Researcher: The target is FKBP53, a peptidyl-prolyl cis-trans isomerase from Arabidopsis thaliana: SQVRTYPNGLIVEELSMGKPNGKRADPGKTVSVRYIGKLQKNGKIFDSNIGKSPFKFRLGIGSVIKGWDVGVNGMRVGDKRKLTIPPSMGYGVKGAGGQIPPNSWLTFDVELINVQLEHHHHHH

The starting design is an 87-residue minibinder: MMTEEEKALRERAKDLIEEFIERIFESGEELDDEEIREELIAVLREAGIPEEKFEKYVEMFKRINAGQSETGENPDPDFRFPRPPDQ

Predicted starting complex, target first:
Amino acid sequence: SQVRTYPNGLIVEELSMGKPNGKRADPGKTVSVRYIGKLQKNGKIFDSNIGKSPFKFRLGIGSVIKGWDVGVNGMRVGDKRKLTIPPSMGYGVKGAGGQIPPNSWLTFDVELINVQLEHHHHHH
Amino acid sequence: MMTEEEKALRERAKDLIEEFIERIFESGEELDDEEIREELIAVLREAGIPEEKFEKYVEMFKRINAGQSETGENPDPDFRFPRPPDQ
């Protein structure tokens, strides 16, 4: 599997590939994902949406932590990735939600379920 | 108060729940809430978890799946992963 490492410590690993011509997650598009979030230090799950509707967000606009905006970019529907997210691209020195300690590294397993194409109006 | 046996059972159940979550993720199977409950209970039963604990551990699954602590404690009830921290 391919592994991409970024200067700040973000690691993006391809776990499995969907169809090669599937819709692509690009900045500005609304995407839907399944995910499992874990603390890297102990592998404990702190969140997942397994058994629920896919989580929908607009990519690249900061509606999610930076590690997601970078790590989900370029996925195609059906792709699964593992994101290893440094605190600076996660929840930083404060942590979050009572379950993320300060300065925590996170891992997320993410599957891209769908991409909504932007609505394009041709000149009427 | 929890006995040592109850603490060990809780940790075992938590491991089973996490393995269950990972299995559903890997399979890509779409299940509704009722199907999830039924399959989780089947896992707990097969593993020998006492039936009187099933509801407790189904609730543990729901809290994990909602981004809450396994006891339901959450300092900010409106916070949802993976949203960025408050600015």

Where does it sit?

Modeller: Its first helix lies along the target's Arg34, Ile36, Ile45 and Ile50, and its third meets target residues 45 to 52. A long loop reaches a pocket lined by the target's Phe46, Phe55, Trp68, Tyr91 and Ile100. All structures and outcomes here are computed, not measured. Every replacement is in the binder, made on the best design so far, the template.

Researcher: Does Phe25Ile/Glu26Asp/Gln68Lys enhance binding?

Modeller: No, predicted binding drops sharply, and no reliable pose emerges. In the template, Phe25 on the first helix covers the target's Arg34, Ile36 and Ile50, while the backbones of Glu26 and Gln68 form hydrogen bonds. Losing the broad ring may matter, but no replacement is isolated.

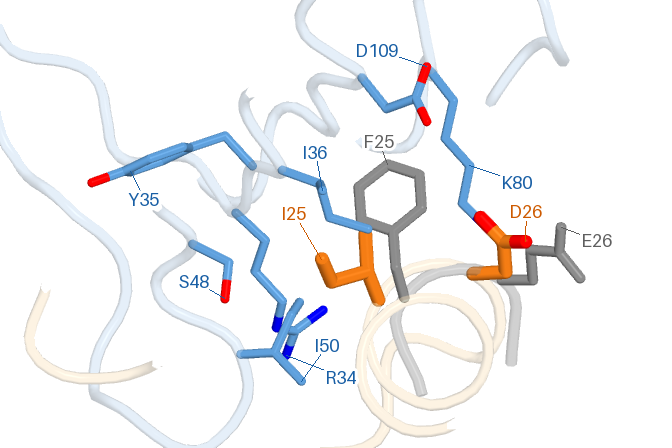
Phe25Ile and Glu26Asp laid onto the template's pose near target Arg34, Ile36 and Lys80, with old side chains gray, new ones orange and target residues blue. Throughout, dashed lines are the polar contacts of just the one model drawn; the text follows the consensus of the predictions, so the two can differ.

Researcher: Does Pro75Leu/Phe81Tyr/Arg83Leu/Pro84Met undermine what the template does well?

Modeller: No, it is predicted to keep pace, and the template stays. In the loop, Tyr81 keeps phenylalanine's pocket contacts and adds hydrogen bonds to the target backbone at Ala96 and Gly97. Leu83 reaches target Phe55 and Met84 reaches Ile65, but Leu75 largely leaves Gly97 and Gly98. Gains and losses may cancel.

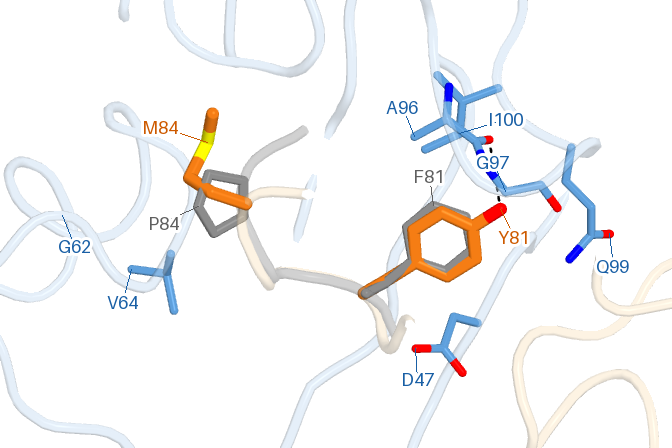
Phe81Tyr and Pro84Met with target Asp47, Val64, Ala96 and Gly97.

Researcher: Does Glu18Asp/Phe25Tyr/Pro85Gly impair binding?

Modeller: No, modelled binding improves, and this mutant becomes the template. Tyr25 keeps a ring against target Arg34 and Ile36 and gains hydrogen bonds to the backbone of Val110 and Glu111. Asp18 holds target Ile45 as glutamate did, while Gly85 mostly releases Tyr91. The new hydroxyl is a plausible cause, though the three changes come together.

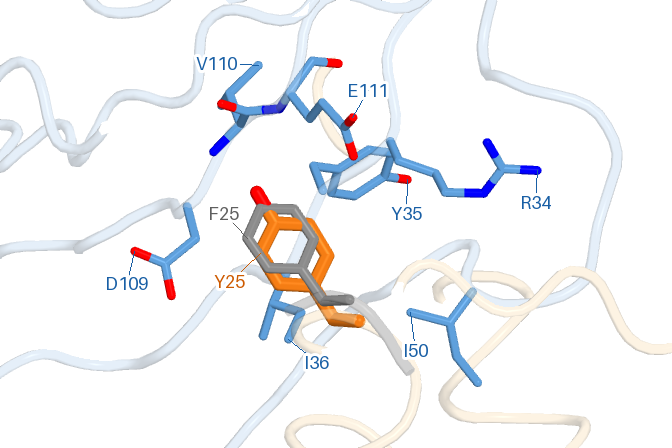
Phe25Tyr with target Arg34, Ile36, Val110 and Glu111.

Researcher: Is Ile21Leu/Arg37Lys/Pro75Tyr/Arg83Asp a gain in affinity?

Modeller: No, predicted affinity falls steeply. Ile21 on the first helix nestles among target Ile36, Ile45 and Ile50; leucine, branched differently, misses Ile36. Tyr75 loses target Gly98, Asp83 retains its backbone bond to Tyr91, and position 37 stays off the interface. Poorer nonpolar fit may contribute.

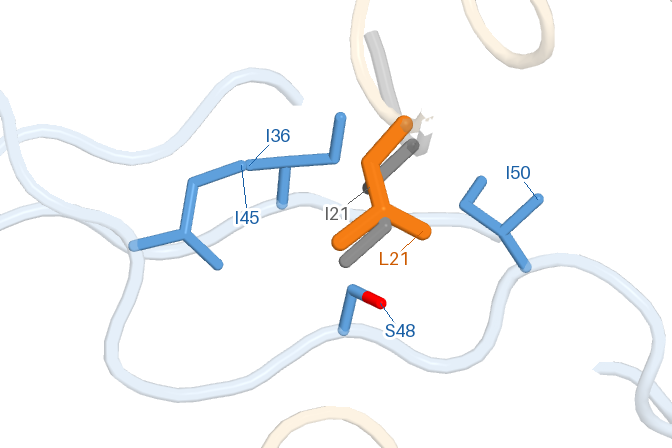
Ile21Leu with target Ile36, Ile45 and Ile50.

Researcher: Following Asp18Ala/Glu26Pro/Phe81Glu/Pro84Leu, how does the binder compare with the template?

Modeller: It is predicted to bind far worse, and cannot be placed with confidence. Alanine cannot make Asp18's side-chain bond to target Ile45, proline may distort the first helix, and glutamate would bring charge into Phe81's largely nonpolar pocket. Any of these could be responsible.

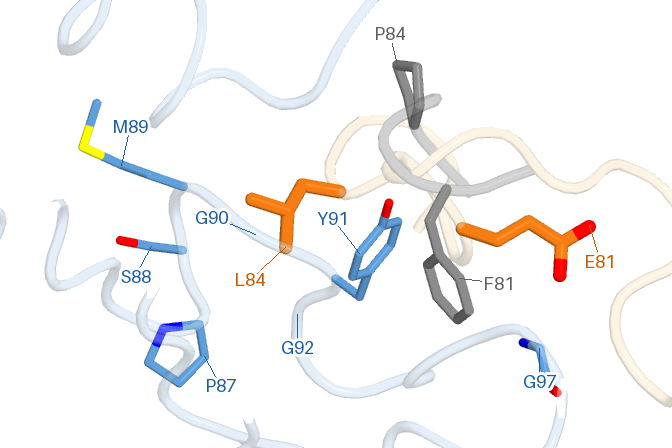
Phe81Glu and Pro84Leu laid onto the template's pose, with target Met89, Tyr91 and Gly97.

Researcher: Does Glu22Ala/Glu26Asp/Gly67His do anything to binding?

Modeller: Yes, it greatly weakens it in the model. Ala22 forfeits the salt bridge to target Lys38, and Asp26, like glutamate, only grazes Lys80. His67 loses glycine's backbone bond to target Asp47, perhaps because this turn has little room. The pose shifts, and the binder's Phe79 and Phe81 both leave target Tyr91.

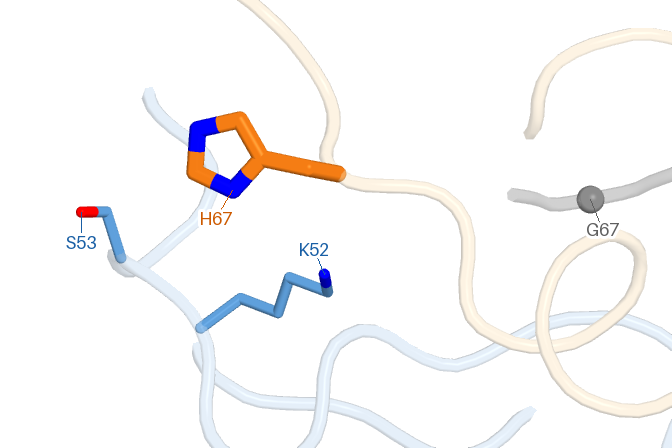
Gly67His with target Lys52 and Ser53, the old binder laid onto the new pose.

Researcher: Does Asp18Phe/Glu22Tyr/Ile36Leu/Phe81Glu enhance binding?

Modeller: No, computed binding is much reduced, with no dependable pose. Rings replace the acids that bonded to target Ile45 and Lys38, and the second helix's Ile36, which touched target Gly51, changes shape. Glutamate again replaces the pocket's ring, where burying a charge would probably be costly.

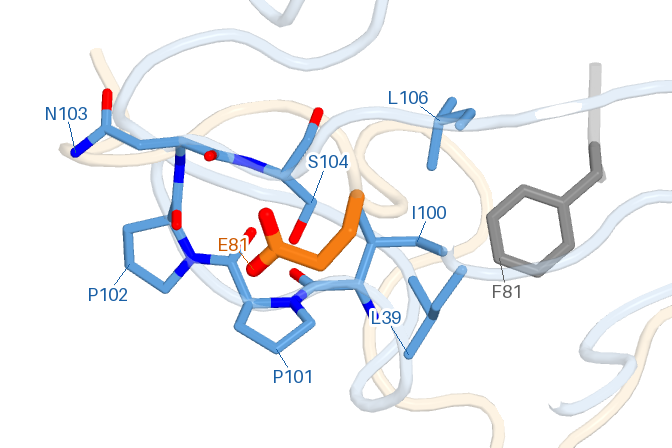
Phe81Glu laid onto the template's pose, with target Leu39, Ile100 and Leu106.

Researcher: Does Ile21Asn/Ile64Leu/Pro84Trp undermine the template's binding?

Modeller: Yes, badly, according to the prediction, which settles on no clear arrangement. Polar asparagine seems ill suited to the three target isoleucines around position 21, and tryptophan may crowd target Ser63 and Val64, where Pro84 rested. Ile64's bond to target Ser48 used only backbone, so leucine's effect is unclear.

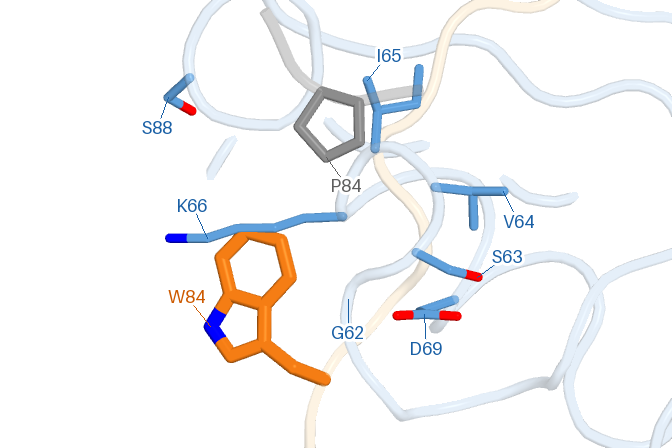
Pro84Trp laid onto the template's pose, with target Ser63, Val64 and Ile65.

Researcher: Does Lys14Arg/Glu39Arg/Ala66Ser/Glu70Asp impair binding?

Modeller: No, binding is predicted to improve, and all four replacements enter the template. On the third helix, Ser66 hydrogen-bonds to target Lys52, which alanine only brushed, and neighbouring Gly67 regains a backbone bond to target Gln99. Arg14 keeps lysine's bond to target Ile45, while positions 39 and 70 make little or no contact. Serine may explain the gain, but is not tested alone.

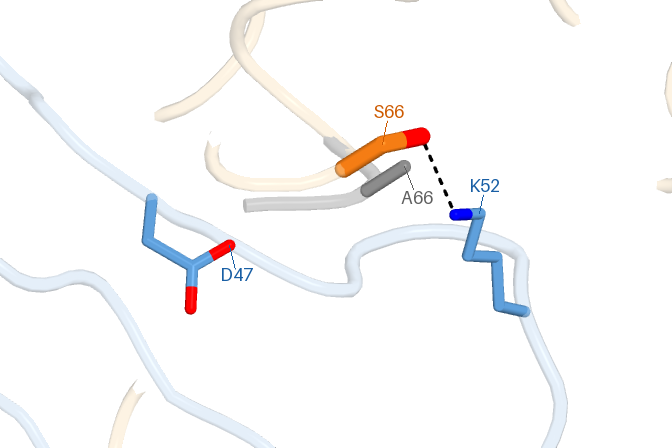
Ala66Ser with target Asp47 and Lys52.

Researcher: Does Ile24Phe/Ser66Arg/Arg83Tyr raise affinity?

Modeller: No, expected affinity is lower. Phe24 still meets target Ile50, and Tyr83 adds contact with Phe55. However, Arg66 trades serine's bond to target Lys52 for a backbone bond to Ser48, and the binder's Gly67 lets go of Gln99. A long positive side chain may sit poorly near that lysine.

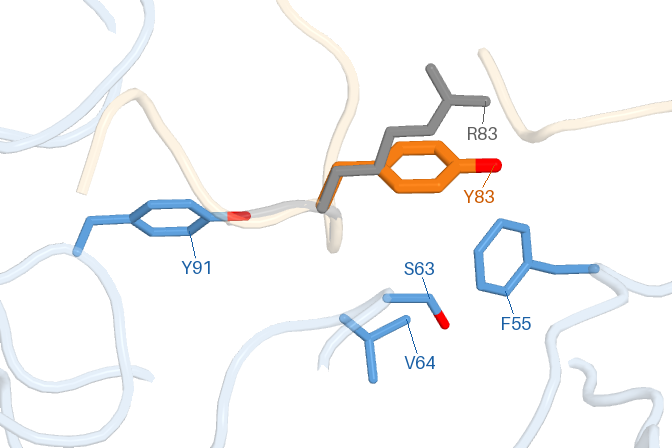
Arg83Tyr with target Phe55 and Tyr91.

Researcher: With Asp18Gln/Glu26Arg/Glu30Asn/Asp86Met, how does the binder compare?

Modeller: It binds worse than the template in the model. Gln18 adds a bond to target Gly43 and Asn30 gains one to Arg34, while Arg26 and Met86 remain peripheral. Elsewhere, binder Glu11 loses target Lys44, and Asn65 and Ser66 lose their bonds to Lys52. Removing three acids may hurt beside these target lysines.

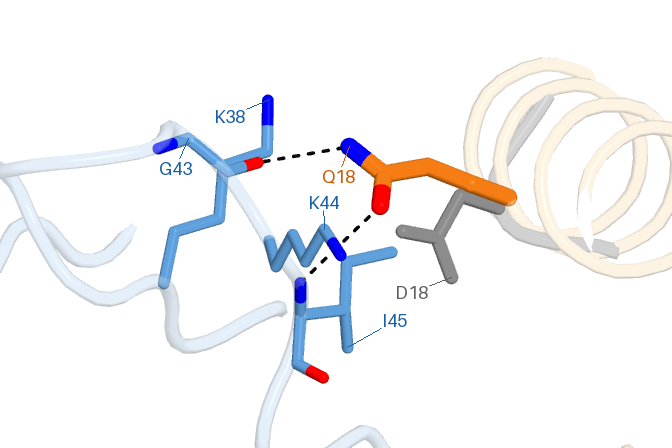
Asp18Gln with target Gly43, Lys44 and Ile45.

Researcher: Does Pro75Met/Phe81Tyr/Pro82Val affect binding at all?

Modeller: Yes, it weakens predicted binding. Met75 leaves target Gly97 and Gly98, while Tyr81 stays in the pocket. Val82 keeps proline's backbone bonds to target Ile65 and Tyr91 but exchanges Val64 for Phe108. The binder's bonds to Lys52 go too. Removing two prolines may loosen the loop.

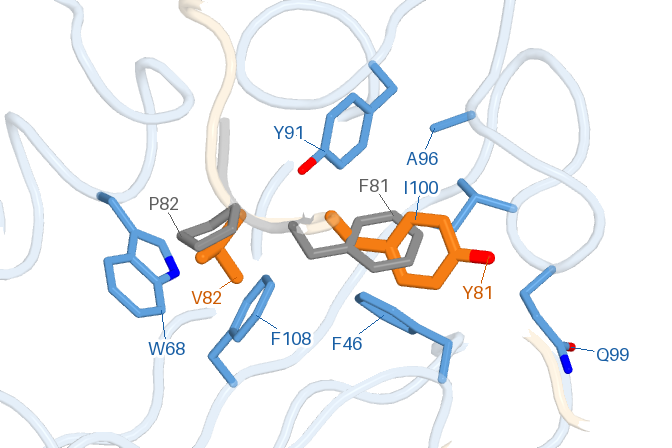
Phe81Tyr and Pro82Val with target Phe46, Trp68, Tyr91 and Phe108.

Researcher: Does Tyr25Gln/Glu26Gln/Leu31Ala enhance binding?

Modeller: No, modelled binding is far weaker and the pose moves. Gln25 touches target Ile36 and Ile50 but loses tyrosine's contact with Arg34 and its bonds to Val110 and Glu111. Positions 26 and 31 contributed little contact beforehand, so the missing ring is the likeliest cause.

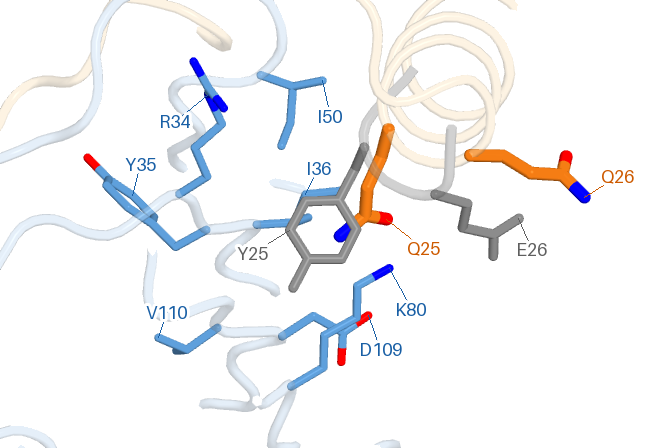
Tyr25Gln and Glu26Gln with target Arg34, Ile36, Lys80 and Val110.

Researcher: Does Leu31Ser/Ser69Gln/Arg83Leu undermine the template's hold?

Modeller: Yes, the predicted loss is large. Gln69 gives up serine's contact with target Gln99, Leu83 lacks the backbone bond to Tyr91, and Ser31 skims Gly51 as leucine did. Bonds to target Ile45 and Lys52 also disappear. Leu83 kept its bond in an earlier mutant, so these contacts don't identify a single cause.

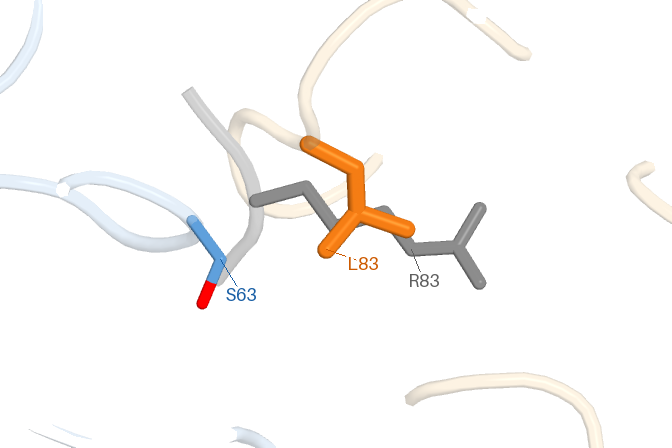
Arg83Leu with target Ser63, the old binder laid onto the new pose.

Researcher: Does Ile21Tyr/Ile24Leu/Ser66Ala impair binding?

Modeller: Yes, severely in the prediction, which leaves the pose uncertain. Tyrosine may be too bulky for Ile21's niche among the target isoleucines. Position 24 rested on target Ile50 beside it, and alanine removes the hydroxyl that bonded to Lys52.

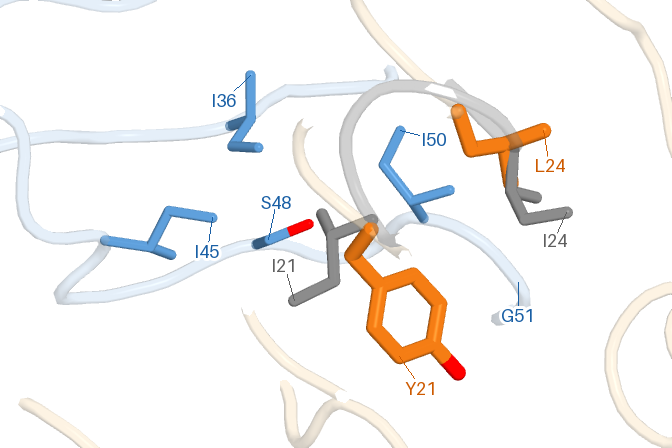
Ile21Tyr and Ile24Leu laid onto the template's pose, with target Ile36, Ile45 and Ile50.

Researcher: Is Ile21Ala/Ile24Leu/Pro75Met a gain in affinity?

Modeller: No, computed affinity is much lower. Ala21 scarcely reaches the three target isoleucines, although Leu24 retains Ile50. Met75 slips from the target's glycines, and binder Phe61 loses Ile50. With larger, smaller and polar residues at 21 all in poorer mutants, a close nonpolar fit seems important.

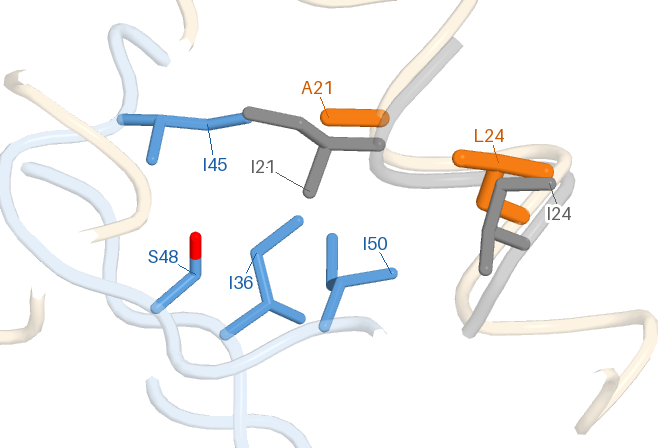
Ile21Ala and Ile24Leu with target Ile36, Ile45 and Ile50.

Researcher: How does Gly67Lys/Pro75Val/Phe81Leu/Pro84Glu compare with the template?

Modeller: It is expected to bind much worse, in a shifted pose. Lys67 loses the backbone bonds to target Asp47 and Gln99, Val75 makes no lasting contact, and Glu84 leaves Val64. Leu81 keeps target Tyr91 and reaches Phe108 but loses Phe46, Asp47 and Ile100, suggesting that leucine fills the pocket less well.

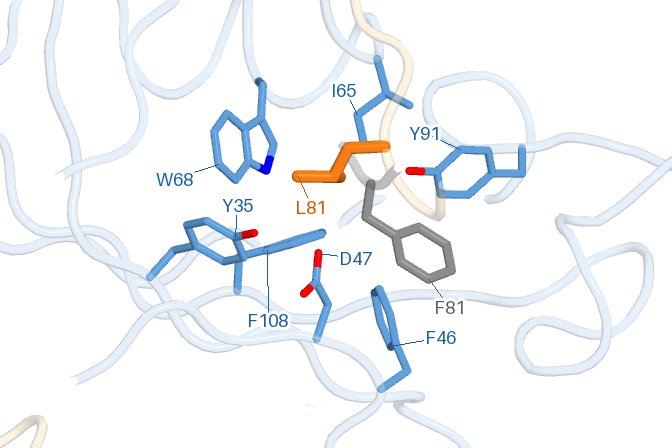
Phe81Leu with target Phe46, Asp47, Tyr91 and Phe108.

Researcher: Does Asn65Arg/Phe79Gln/Phe81Val change binding?

Modeller: Yes, predicted binding weakens greatly. Asn65 bonded to target Ser48, Asn49, Ile50 and Lys52; arginine keeps only the Ile50 bond and brings positive charge near Lys52. Gln79 loses target Tyr91 and Ala96, while Val81 stays in the pocket but misses Asp47. Both the polar network and the aromatic packing probably suffer.

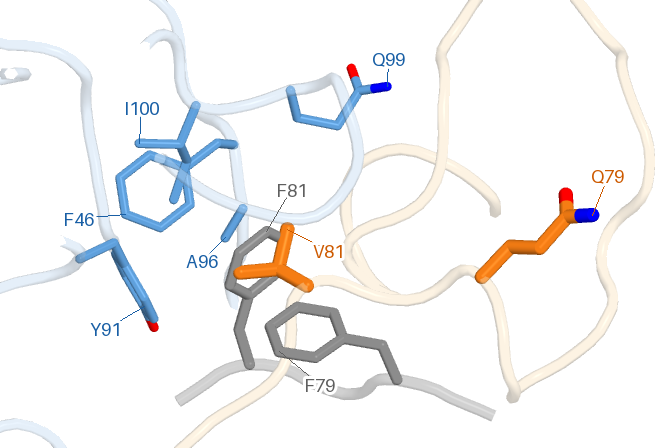
Phe81Val and Phe79Gln with target Phe46, Tyr91 and Ala96, the old binder laid onto the new pose.

Researcher: Which design is best overall?

Modeller: The one carrying Lys14Arg/Glu18Asp/Phe25Tyr/Glu39Arg/Ala66Ser/Glu70Asp/Pro85Gly. It has a confidently modelled interface and is predicted to bind far better than the start: MMTEEEKALRERARDLIDEFIERIYESGEELDDEEIRERLIAVLREAGIPEEKFEKYVEMFKRINSGQSDTGENPDPDFRFPRPGDQ

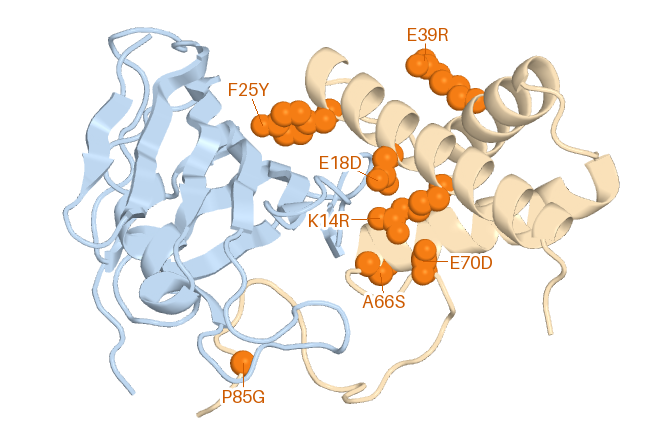
The final complex, with the target pale blue, the binder pale orange and side chains that differ from the start as orange spheres.

Researcher: What does this target want from a binder?

Modeller: On the first helix, the predictions favor isoleucine at 21 among the target's isoleucines, and an aromatic residue at 25, preferably tyrosine, which can bond to the target backbone. They also favor a hydrogen-bonding side chain at 18 and acids at 11 and 22, facing target Lys44 and Lys38.

Around target Asp47 to Lys52, compact residues fare best: Asn65, Ser66 and Gly67. In the loop, the models favor aromatic rings at 79 and 81 against target Tyr91, with prolines at 75, 82 and 84.

They argue against charge or smaller side chains at 81, long basic residues at 65 to 67, and reshaping position 21. Since every mutant combines replacements, each preference remains an inference.